# Reshaping a minibinder against LsrG

The target is the bacterial autoinducer 2-degrading protein LsrG.

Target sequence: MFGILFRIEAQPGKYQELVDFMKWDGKVCRDQEPGTLRFEFYRDPKDENALYVYEAYRDTQAFEAHKNNAPFQRWISGLQAELGTNLKILFRGEAAWSPED

Starting binder: GEDEEMAREAMELVADVFQEDNEEAAVEKFLKIVNELLDKYEDPEKVMRYLKSAMEAFIFMNPSEGEDEDELYPFAEPLLEVMMDAVEEYLAKR

Backbone model:
Amino acid sequence: MFGILFRIEAQPGKYQELVDFMKWDGKVCRDQEPGTLRFEFYRDPKDENALYVYEAYRDTQAFEAHKNNAPFQRWISGLQAELGTNLKILFRGEAAWSPED
Amino acid sequence: GEDEEMAREAMELVADVFQEDNEEAAVEKFLKIVNELLDKYEDPEKVMRYLKSAMEAFIFMNPSEGEDEDELYPFAEPLLEVMMDAVEEYLAKR
């Protein structure tokens, strides 16, 4: 199990659309990706136009499955550039412990 | 559509750039790509946005095991600087 935390800003006027995309991605993770163990996002208390996103995967095969699903494919096909900017990975790493252990 | 084609093109080109084994070669290749896309699409803001997004997506998709991103992709910041300079030069000529 490993997690990825990143911060992303919305393009001007795109905050709600970015939120809607993240909800769609999270719903697909819940319904279609049993290896995606967490998909959660949070407001940045210091910037109303930014989100923190946390994702956790059972293994690299689960991450590959996520990269092949419709939300991620749409993301890299243009939605990232349209909706977001300044994506910054804050950490990624192996879980020291998880409730699923 | 054209947006999907540009996004796909940007991703393929960025992947090629990150295969280079030194910063100088990566910068040279990336600058050629930036200028080609600026000429092809004639939309510097969109070209910049799509290339930047492609670099961010590439780094996200290709994680480094237990190390900082700077150690895996040390020339990402120089590439962004070169792109900004190329766009400024393009705009200055119009």
């Amino acid at each position: 199990m490993f997690g990825i935390l990143f911060r992303i800003e919305a393009q001007p006027g795109k905050y709600q659309e970015l939120v809607d995309f993240m909800k769609w991605d999270g719903k697909v993770c819940r319904d279609q990706e049993p290896g995606t163990l967490r998909f959660e996002f949070y407001r940045d208390p210091k910037d109303e136009n930014a989100l923190y996103v946390y994702e956790a995967y059972r293994d690299t095969q689960a991450f590959e499955a996520h990269k092949n699903n419709a939300p991620f494919q749409r993301w890299i096909s243009g939605l990232q550039a349209e909706l977001g900017t300044n994506l910054k990975i804050l950490f990624r790493g192996e879980a020291a412990w998880s409730p699923e252990d | 559509g054209e947006d999907e084609e540009m996004a796909r093109e940007a991703m393929e080109l960025v992947a090629d750039v990150f295969q280079e084994d030194n910063e100088e070669a990566a910068v040279e290749k990336f600058l050629k790509i930036v200028n080609e896309l600026l000429d092809k699409y004639e939309d510097p803001e969109k070209v910049m946005r799509y290339l930047k997004s492609a670099m961010e997506a590439f780094i996200f998709m290709n994680p480094s095991e237990g190390e900082d991103e700077d150690e895996l992709y040390p020339f990402a910041e120089p590439l962004l600087e070169v792109m900004m300079d190329a766009v400024e030069e393009y705009l200055a000529k119009r």

Every structure and outcome here comes from computer prediction, not from measurement.

## The contacts around target Ser77, Gln80 and Leu87

Step 1 gives the binder alanine in place of Asp3, lysine in place of Ala7 and isoleucine in place of Glu56. Asp3 grazes target Ser77, and Ala7 rests against it. Glu56 lies against target Asn86 and Leu87, hydrogen bonding to Gln80 and the Leu87 backbone. Basically, this set pushes predicted binding sharply downward. No reliable complex emerges to explain why, though isoleucine cannot make glutamate's side-chain hydrogen bonds.

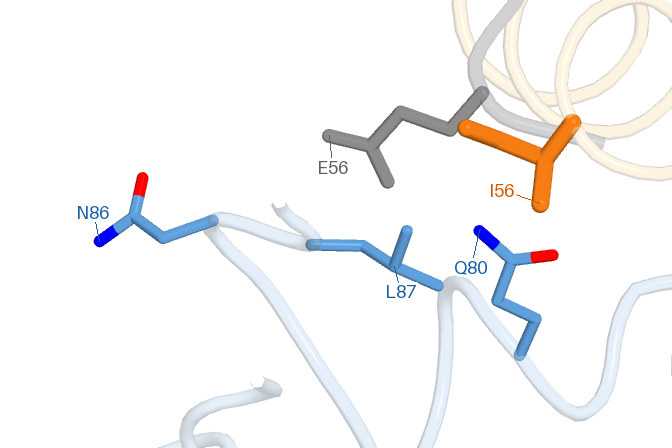
Isoleucine (orange) in place of Glu56 (gray), with target Gln80, Asn86 and Leu87 in blue. Only one of the repeated predictions is pictured each time, with dashes for its possible hydrogen bonds; the text goes by what most predictions agree on, which may be fewer bonds.

Step 2 puts leucine in place of Glu4, which skims target Ser77, and leucine in place of Glu56, the partner of target Gln80 and Leu87. When the pair is applied, contact with the target is expected to weaken greatly. Again the binder cannot be placed reliably. The shared loss of Glu56 makes it the likeliest cause.

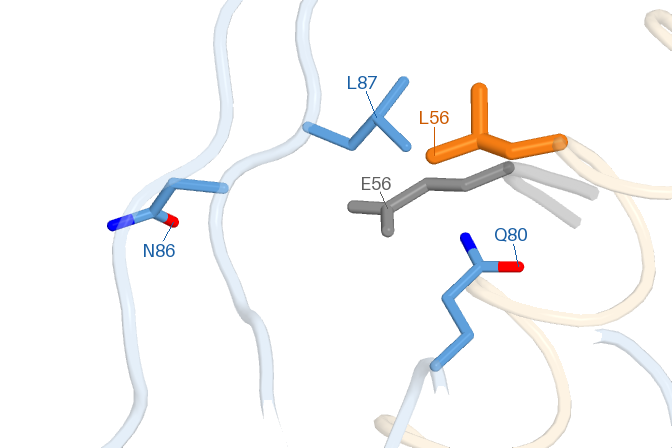
Leucine in place of Glu56, with target Gln80, Asn86 and Leu87.

Step 3 puts alanine in place of Val14, alanine in place of Ser53 and arginine in place of Leu72. Only Ser53 steadily meets the target, touching Gln80 and Ala81 with a backbone hydrogen bond to Gln80. This variant is predicted to bind better and becomes the parent sequence. Ala53 keeps those contacts, the other two positions still make no lasting contact, and binder Arg49 stops leaning on target Ala81. The contacts do not explain the gain, though alanine may stabilize the helix.

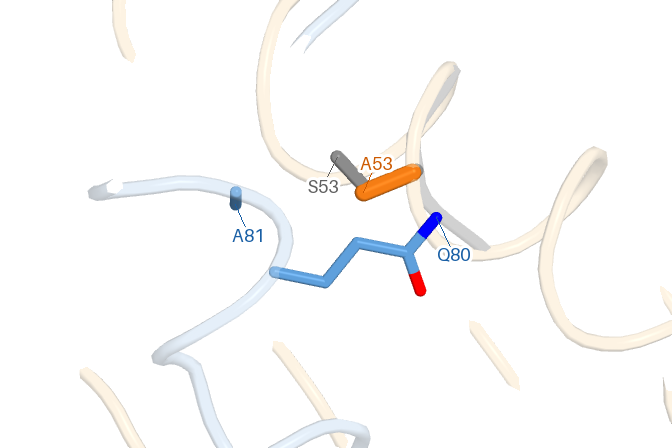
Alanine in place of Ser53, with target Gln80 and Ala81.

Step 4 puts arginine in place of Glu4 and leucine in place of Ala7, both beside target Ser77. Status of the pair: predicted affinity much diminished versus the parent sequence. Both keep their Ser77 contacts, but binder Met11 loses target Ile76, and binder Arg49 loses its salt bridge to target Glu82. Extra bulk may displace the first helix.

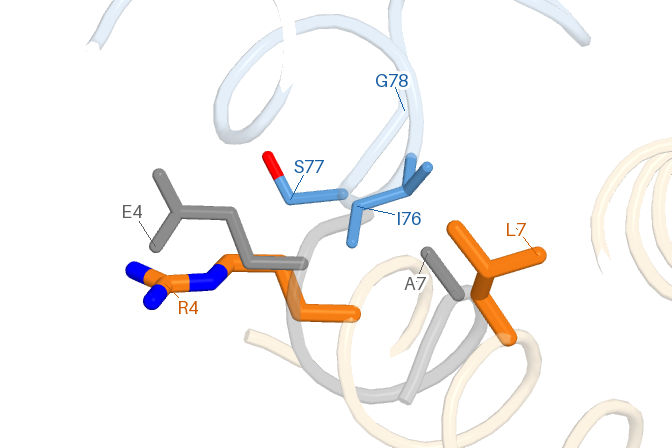
Leucine in place of Ala7 and arginine in place of Glu4, with target Ile76, Ser77 and Gly78.

Step 5 puts glycine in place of Ala53, which sits against target Gln80 and Ala81, and arginine in place of Glu69, which forms a salt bridge with target Arg92. The computed binding call is a loss. Gly53 hardly reaches Gln80, and Arg69 finds no steady partner. A more flexible helix and the reversed charge could both contribute.

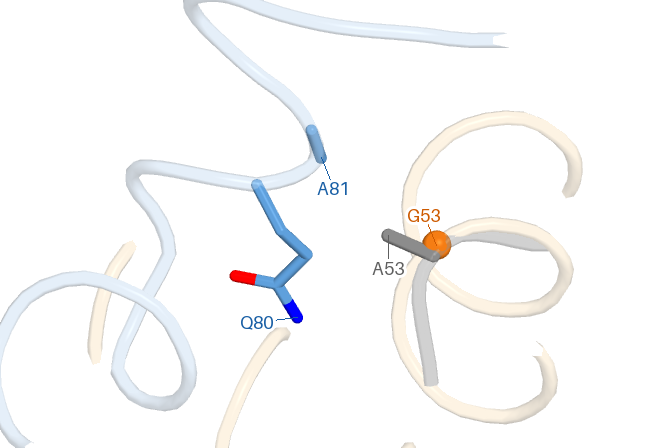
Glycine in place of Ala53, with target Gln80 and Ala81.

Step 6 puts valine in place of Ala7, next to target Ser77, and isoleucine in place of Met61, which touches target Lys67 and Phe72 and has a backbone hydrogen bond to Lys67. For modelled binding, the pair is strongly detrimental. Val7 only brushes the target, binder Met11 leaves target Ile76, and Ile61 keeps the packing without the hydrogen bond. Both new side chains branch near the backbone, which may suit these helices poorly.

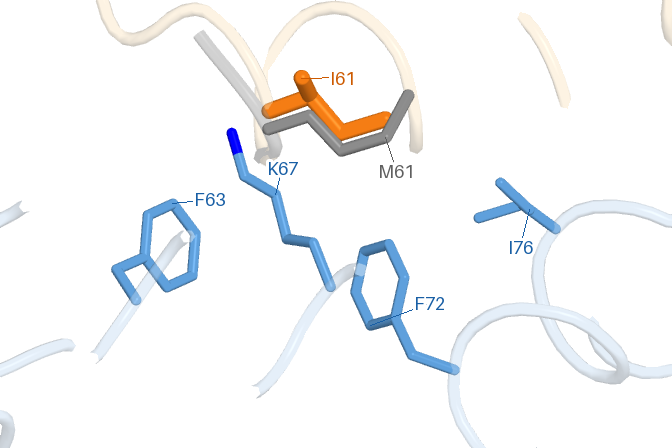
Isoleucine in place of Met61, with target Phe63, Lys67, Phe72 and Ile76.

Step 7 puts serine in place of Ala53, beside target Gln80 and Ala81, and glutamine in place of Glu56, which spans target Gln80, Asn86 and Leu87. Basically, the pair pushes predicted binding far downward. Ser53 preserves alanine's contacts, while Gln56 holds only Leu87. Glutamine is about glutamate's size, so the carboxylate itself may matter, although the return to serine could also cost something.

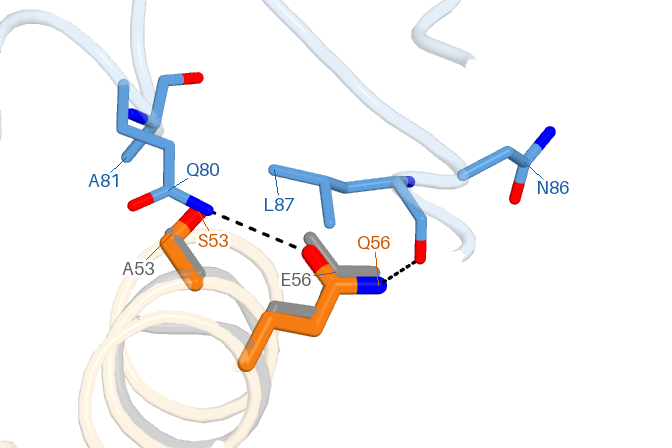
Glutamine in place of Glu56 and serine in place of Ala53, with target Gln80, Ala81, Asn86 and Leu87.

Step 8 puts methionine in place of Glu56, hydrogen bonded to target Gln80 and Leu87, and arginine in place of Glu69, paired with target Arg92. When these are applied, modelled contact weakens markedly. Met56 lies against target Leu87 and Ile89, Arg69 disengages, and binder Asp68 takes over the Arg92 salt bridge. Binder Lys52 also loses target Asn86. Nonpolar packing seems a poor substitute for this polar network.

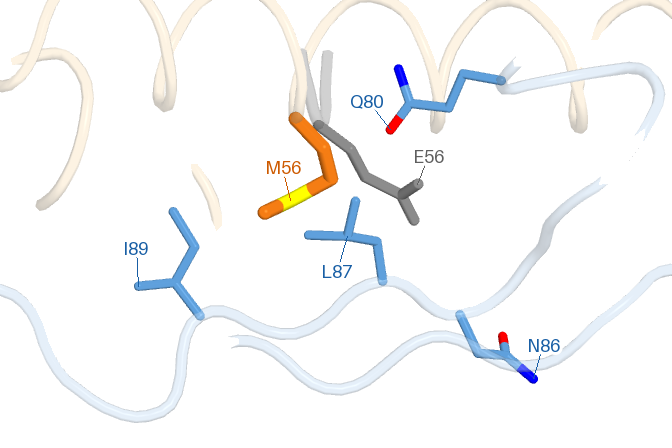
Methionine in place of Glu56, with target Gln80, Asn86, Leu87 and Ile89.

## Target Ile76, the aromatic patch and the neighboring strand

Step 9 puts tyrosine in place of Ala7, isoleucine in place of Met11 and tyrosine in place of Pro63. Ala7 touches target Ser77, Met11 target Ile76, and Pro63 target Phe63 and Arg92. The variant is predicted to bind far worse. Tyr7 spreads over more of the target and hydrogen bonds to its Gln80, while binder Glu56 loses its own bond there. Ile11 scarcely reaches Ile76, and Tyr63 keeps only Arg92. The added contacts may come at the expense of better ones.

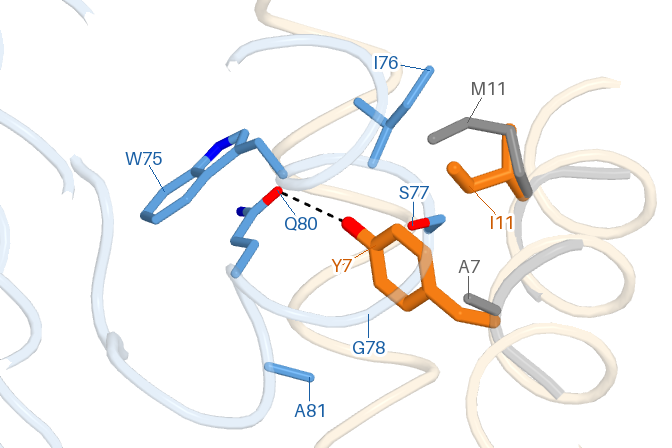
Tyrosine in place of Ala7 and isoleucine in place of Met11, with target Ile76, Ser77, Gly78, Gln80 and Ala81.

Step 10 puts methionine in place of Glu4, which grazes target Ser77, and methionine in place of Phe60. Phe60 nestles among target Ile4, Phe6, Phe63, Phe72 and Ile89, with a backbone hydrogen bond to Arg92. Status of the pair: computed affinity diminished versus the parent sequence. Met4 stays marginal. Met60 reaches target Phe6, Leu87 and Ile89 but loses the rest, suggesting that a flexible chain fills this patch less well than a ring.

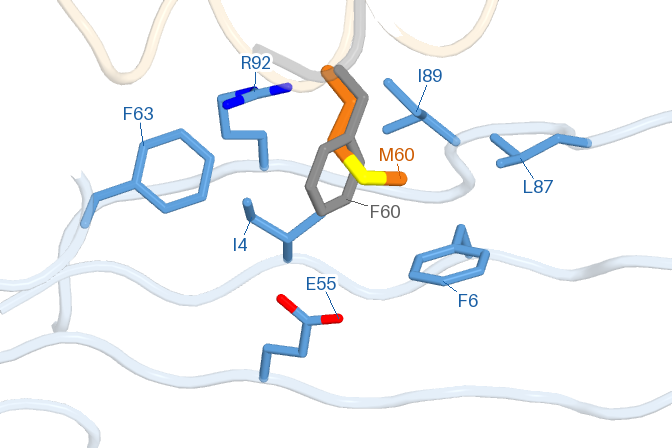
Methionine in place of Phe60, with target Ile4, Phe6, Phe63, Leu87, Ile89 and Arg92.

Step 11 puts valine in place of Ala7, at target Ser77, and glutamate in place of Met61, at target Lys67 and Phe72. The predicted binding call is a large loss. Both positions keep their contacts, but binder Met11 loses target Ile76, and binder Tyr50 loses packing with target Gly78 and Glu82. Bulk at position 7 or a charge beside the aromatic ring may be responsible.

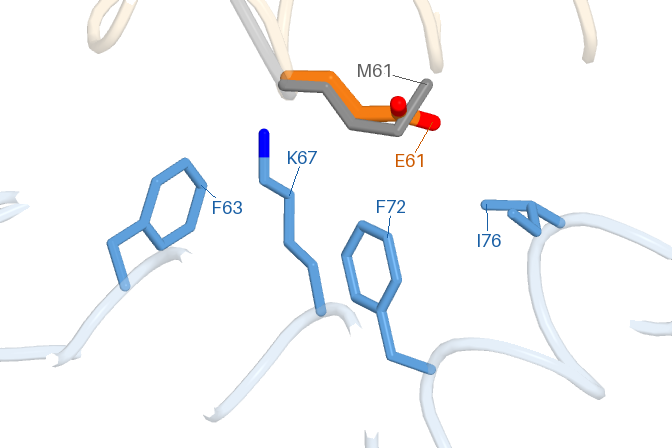
Glutamate in place of Met61, with target Phe63, Lys67, Phe72 and Ile76.

Step 12 puts lysine in place of Arg49, asparagine in place of Glu56 and leucine in place of Ile59. Arg49 engages target Ala81 and Glu82, Glu56 spans target Gln80, Asn86 and Leu87, and the Ile59 backbone bonds to target Arg92. For predicted binding, the set is highly detrimental. Lys49 keeps the Glu82 salt bridge and Leu59 the backbone bond, but Asn56 merely rests against Leu87. Asparagine is probably too short for glutamate's hydrogen bonds.

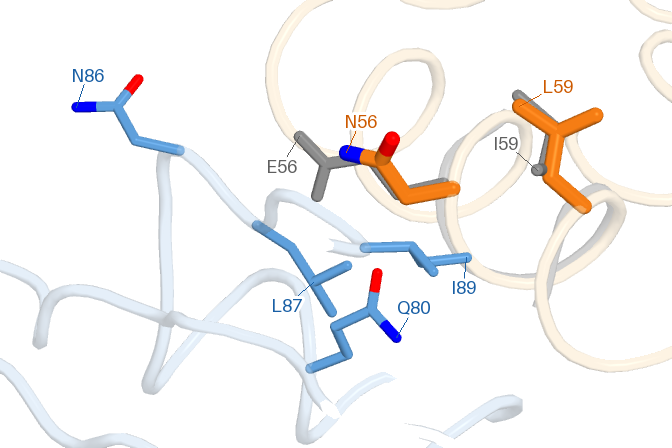
Asparagine in place of Glu56 and leucine in place of Ile59, with target Gln80, Asn86, Leu87 and Ile89.

Step 13 puts tyrosine in place of Ile59, aspartate in place of Met61 and tryptophan in place of Pro63. Together, the old residues meet target Phe63, Lys67, Phe72 and Arg92. Basically, the set pushes computed binding steeply downward. Tyr59 trades its Arg92 bond for contact with target Ile89, and Trp63 touches only Arg92. Asp61 gains a salt bridge to Lys67 but leaves Phe72. The new charge pair apparently cannot offset the lost contacts.

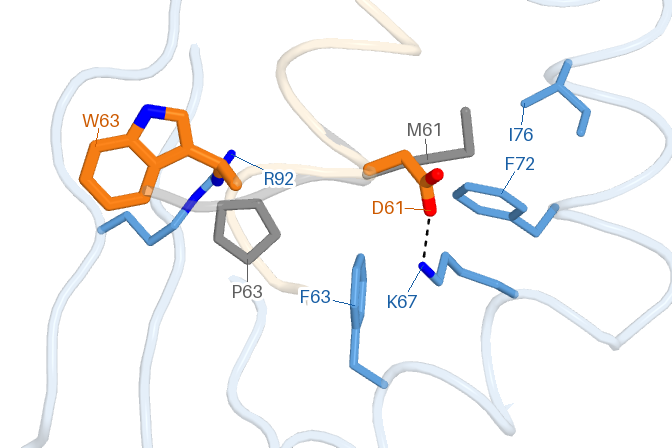
Aspartate in place of Met61 and tryptophan in place of Pro63, with target Phe63, Lys67, Phe72 and Arg92.

Step 14 puts glycine in place of Glu56, phenylalanine in place of Met61 and alanine in place of Pro63. Glu56 bonds to target Gln80 and Leu87, while the other two cover target Phe63, Lys67, Phe72 and Arg92. When these are applied, contact is predicted to weaken severely. Gly56 hardly meets Leu87, and Ala63 makes a backbone hydrogen bond to Arg92. Phe61 settles against target Phe63, Phe72 and Ile76 as binder Phe60 loses Phe72. The neighboring rings may compete, compounding the loss of Glu56.

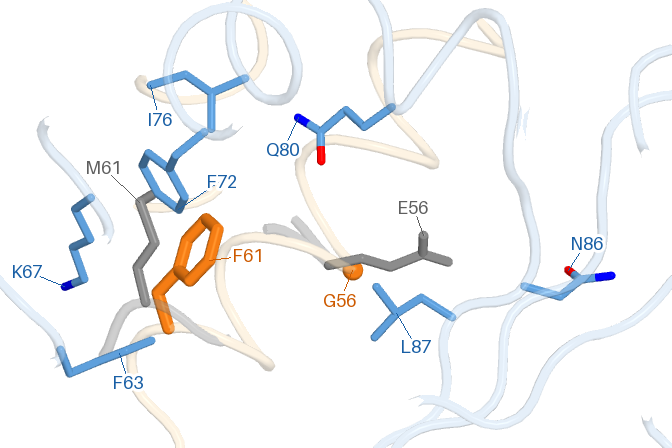
Phenylalanine in place of Met61 and glycine in place of Glu56, with target Phe63, Phe72, Ile76, Gln80 and Leu87.

Step 15 puts glutamine in place of Ala53, valine in place of Glu56 and isoleucine in place of Phe60. Ala53 and Glu56 both bond to target Gln80, and Phe60 occupies the aromatic patch. The variant is expected to bind much worse. No dependable arrangement is found, perhaps because the polar and aromatic anchors disappear together.

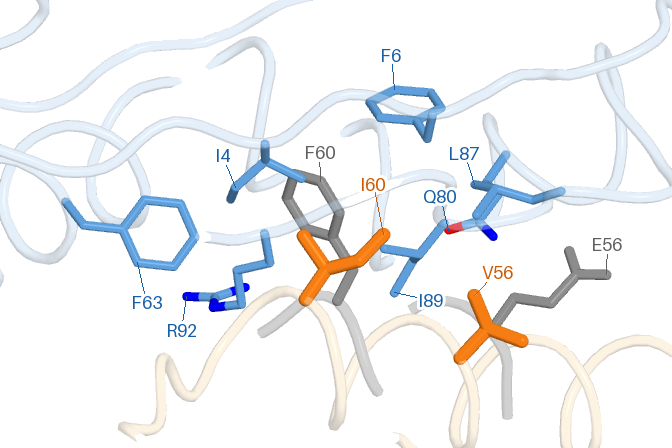
Isoleucine in place of Phe60 and valine in place of Glu56, with target Phe6, Phe63, Gln80, Leu87 and Ile89.

## The rim and center of the interface

Step 16 puts arginine in place of Glu4, which skims target Ser77, and leucine in place of Phe75, which has no lasting target contact. Status of the pair: predicted affinity improved over the parent sequence, so both carry forward. Leu75 makes no steady contact either, and Arg4 sits near target Arg74, normally an unfavorable pairing. However, binder Glu2 now forms a salt bridge with Arg74 and touches target Gly78 and Leu79. A repositioned N-terminus may explain the gain, though neither replacement can be credited alone. The result also points to Leu7 as the likelier problem in step 4.

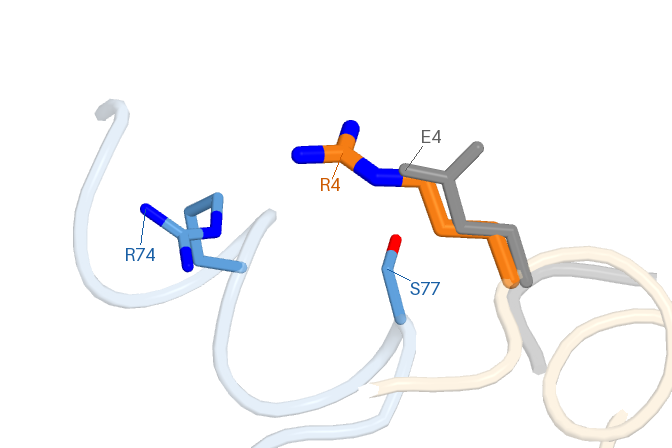
Arginine in place of Glu4, with target Arg74 and Ser77.

Step 17 puts threonine in place of Ala53, serine in place of Phe60 and glycine in place of Glu69. Ala53 meets target Gln80 and Ala81, Phe60 fills the aromatic patch, and Glu69 now only brushes target Ile89 and Arg92. The computed binding call against the new parent sequence is a heavy loss. The complex is too uncertain to read, but small, polar serine is unlikely to cover the patch.

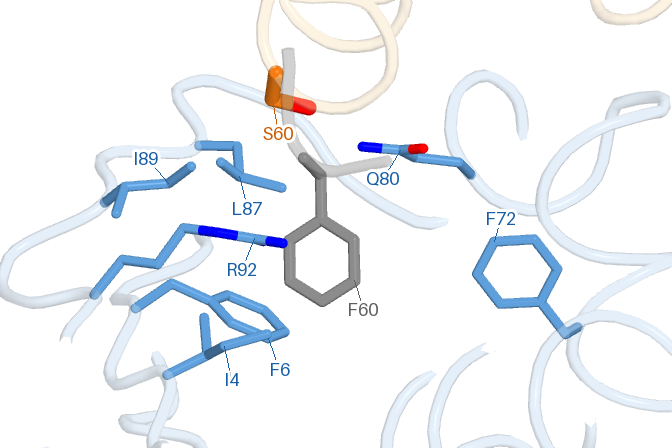
Serine in place of Phe60, with target Ile4, Phe6, Phe72, Ile89 and Arg92.

## The whole interface

The best predicted design combines the replacements of steps 3 and 16, giving Arg4, Ala14, Ala53, Arg72 and Leu75.

Final binder: GEDREMAREAMELAADVFQEDNEEAAVEKFLKIVNELLDKYEDPEKVMRYLKAAMEAFIFMNPSEGEDEDERYPLAEPLLEVMMDAVEEYLAKR

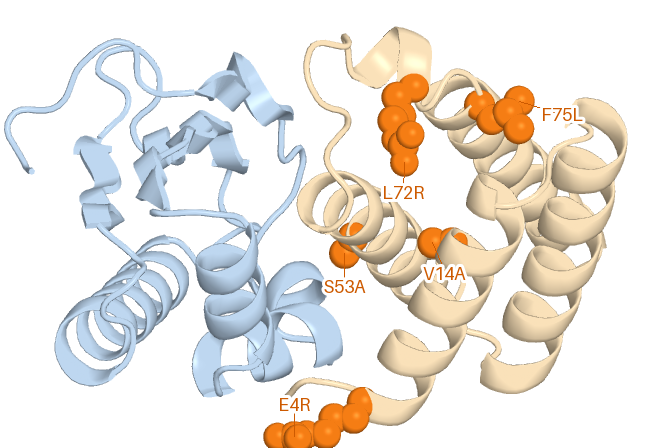
The final complex, with LsrG pale blue, the binder pale orange and side chains that differ from the start as orange spheres.

No replacement is tested alone, so preferences at single positions are inferences. At the center, the predictions favor binder Phe60, an aromatic ring in the target's hydrophobic patch, and binder Glu56, a carboxylate long enough to reach target Gln80 and the Leu87 backbone. Around them, they favor flexible, nonpolar methionines at binder positions 11 and 61, small alanines at 7 and 53, and proline at 63. At the rim, the favored design pairs binder Glu2, Arg49 and Lys52 with target Arg74, Glu82 and Asn86, respectively.

The predictions disfavor combinations that replace binder Glu56, Phe60 or Met61, or enlarge Ala7, even when new contacts appear. Both predicted gains leave those residues intact.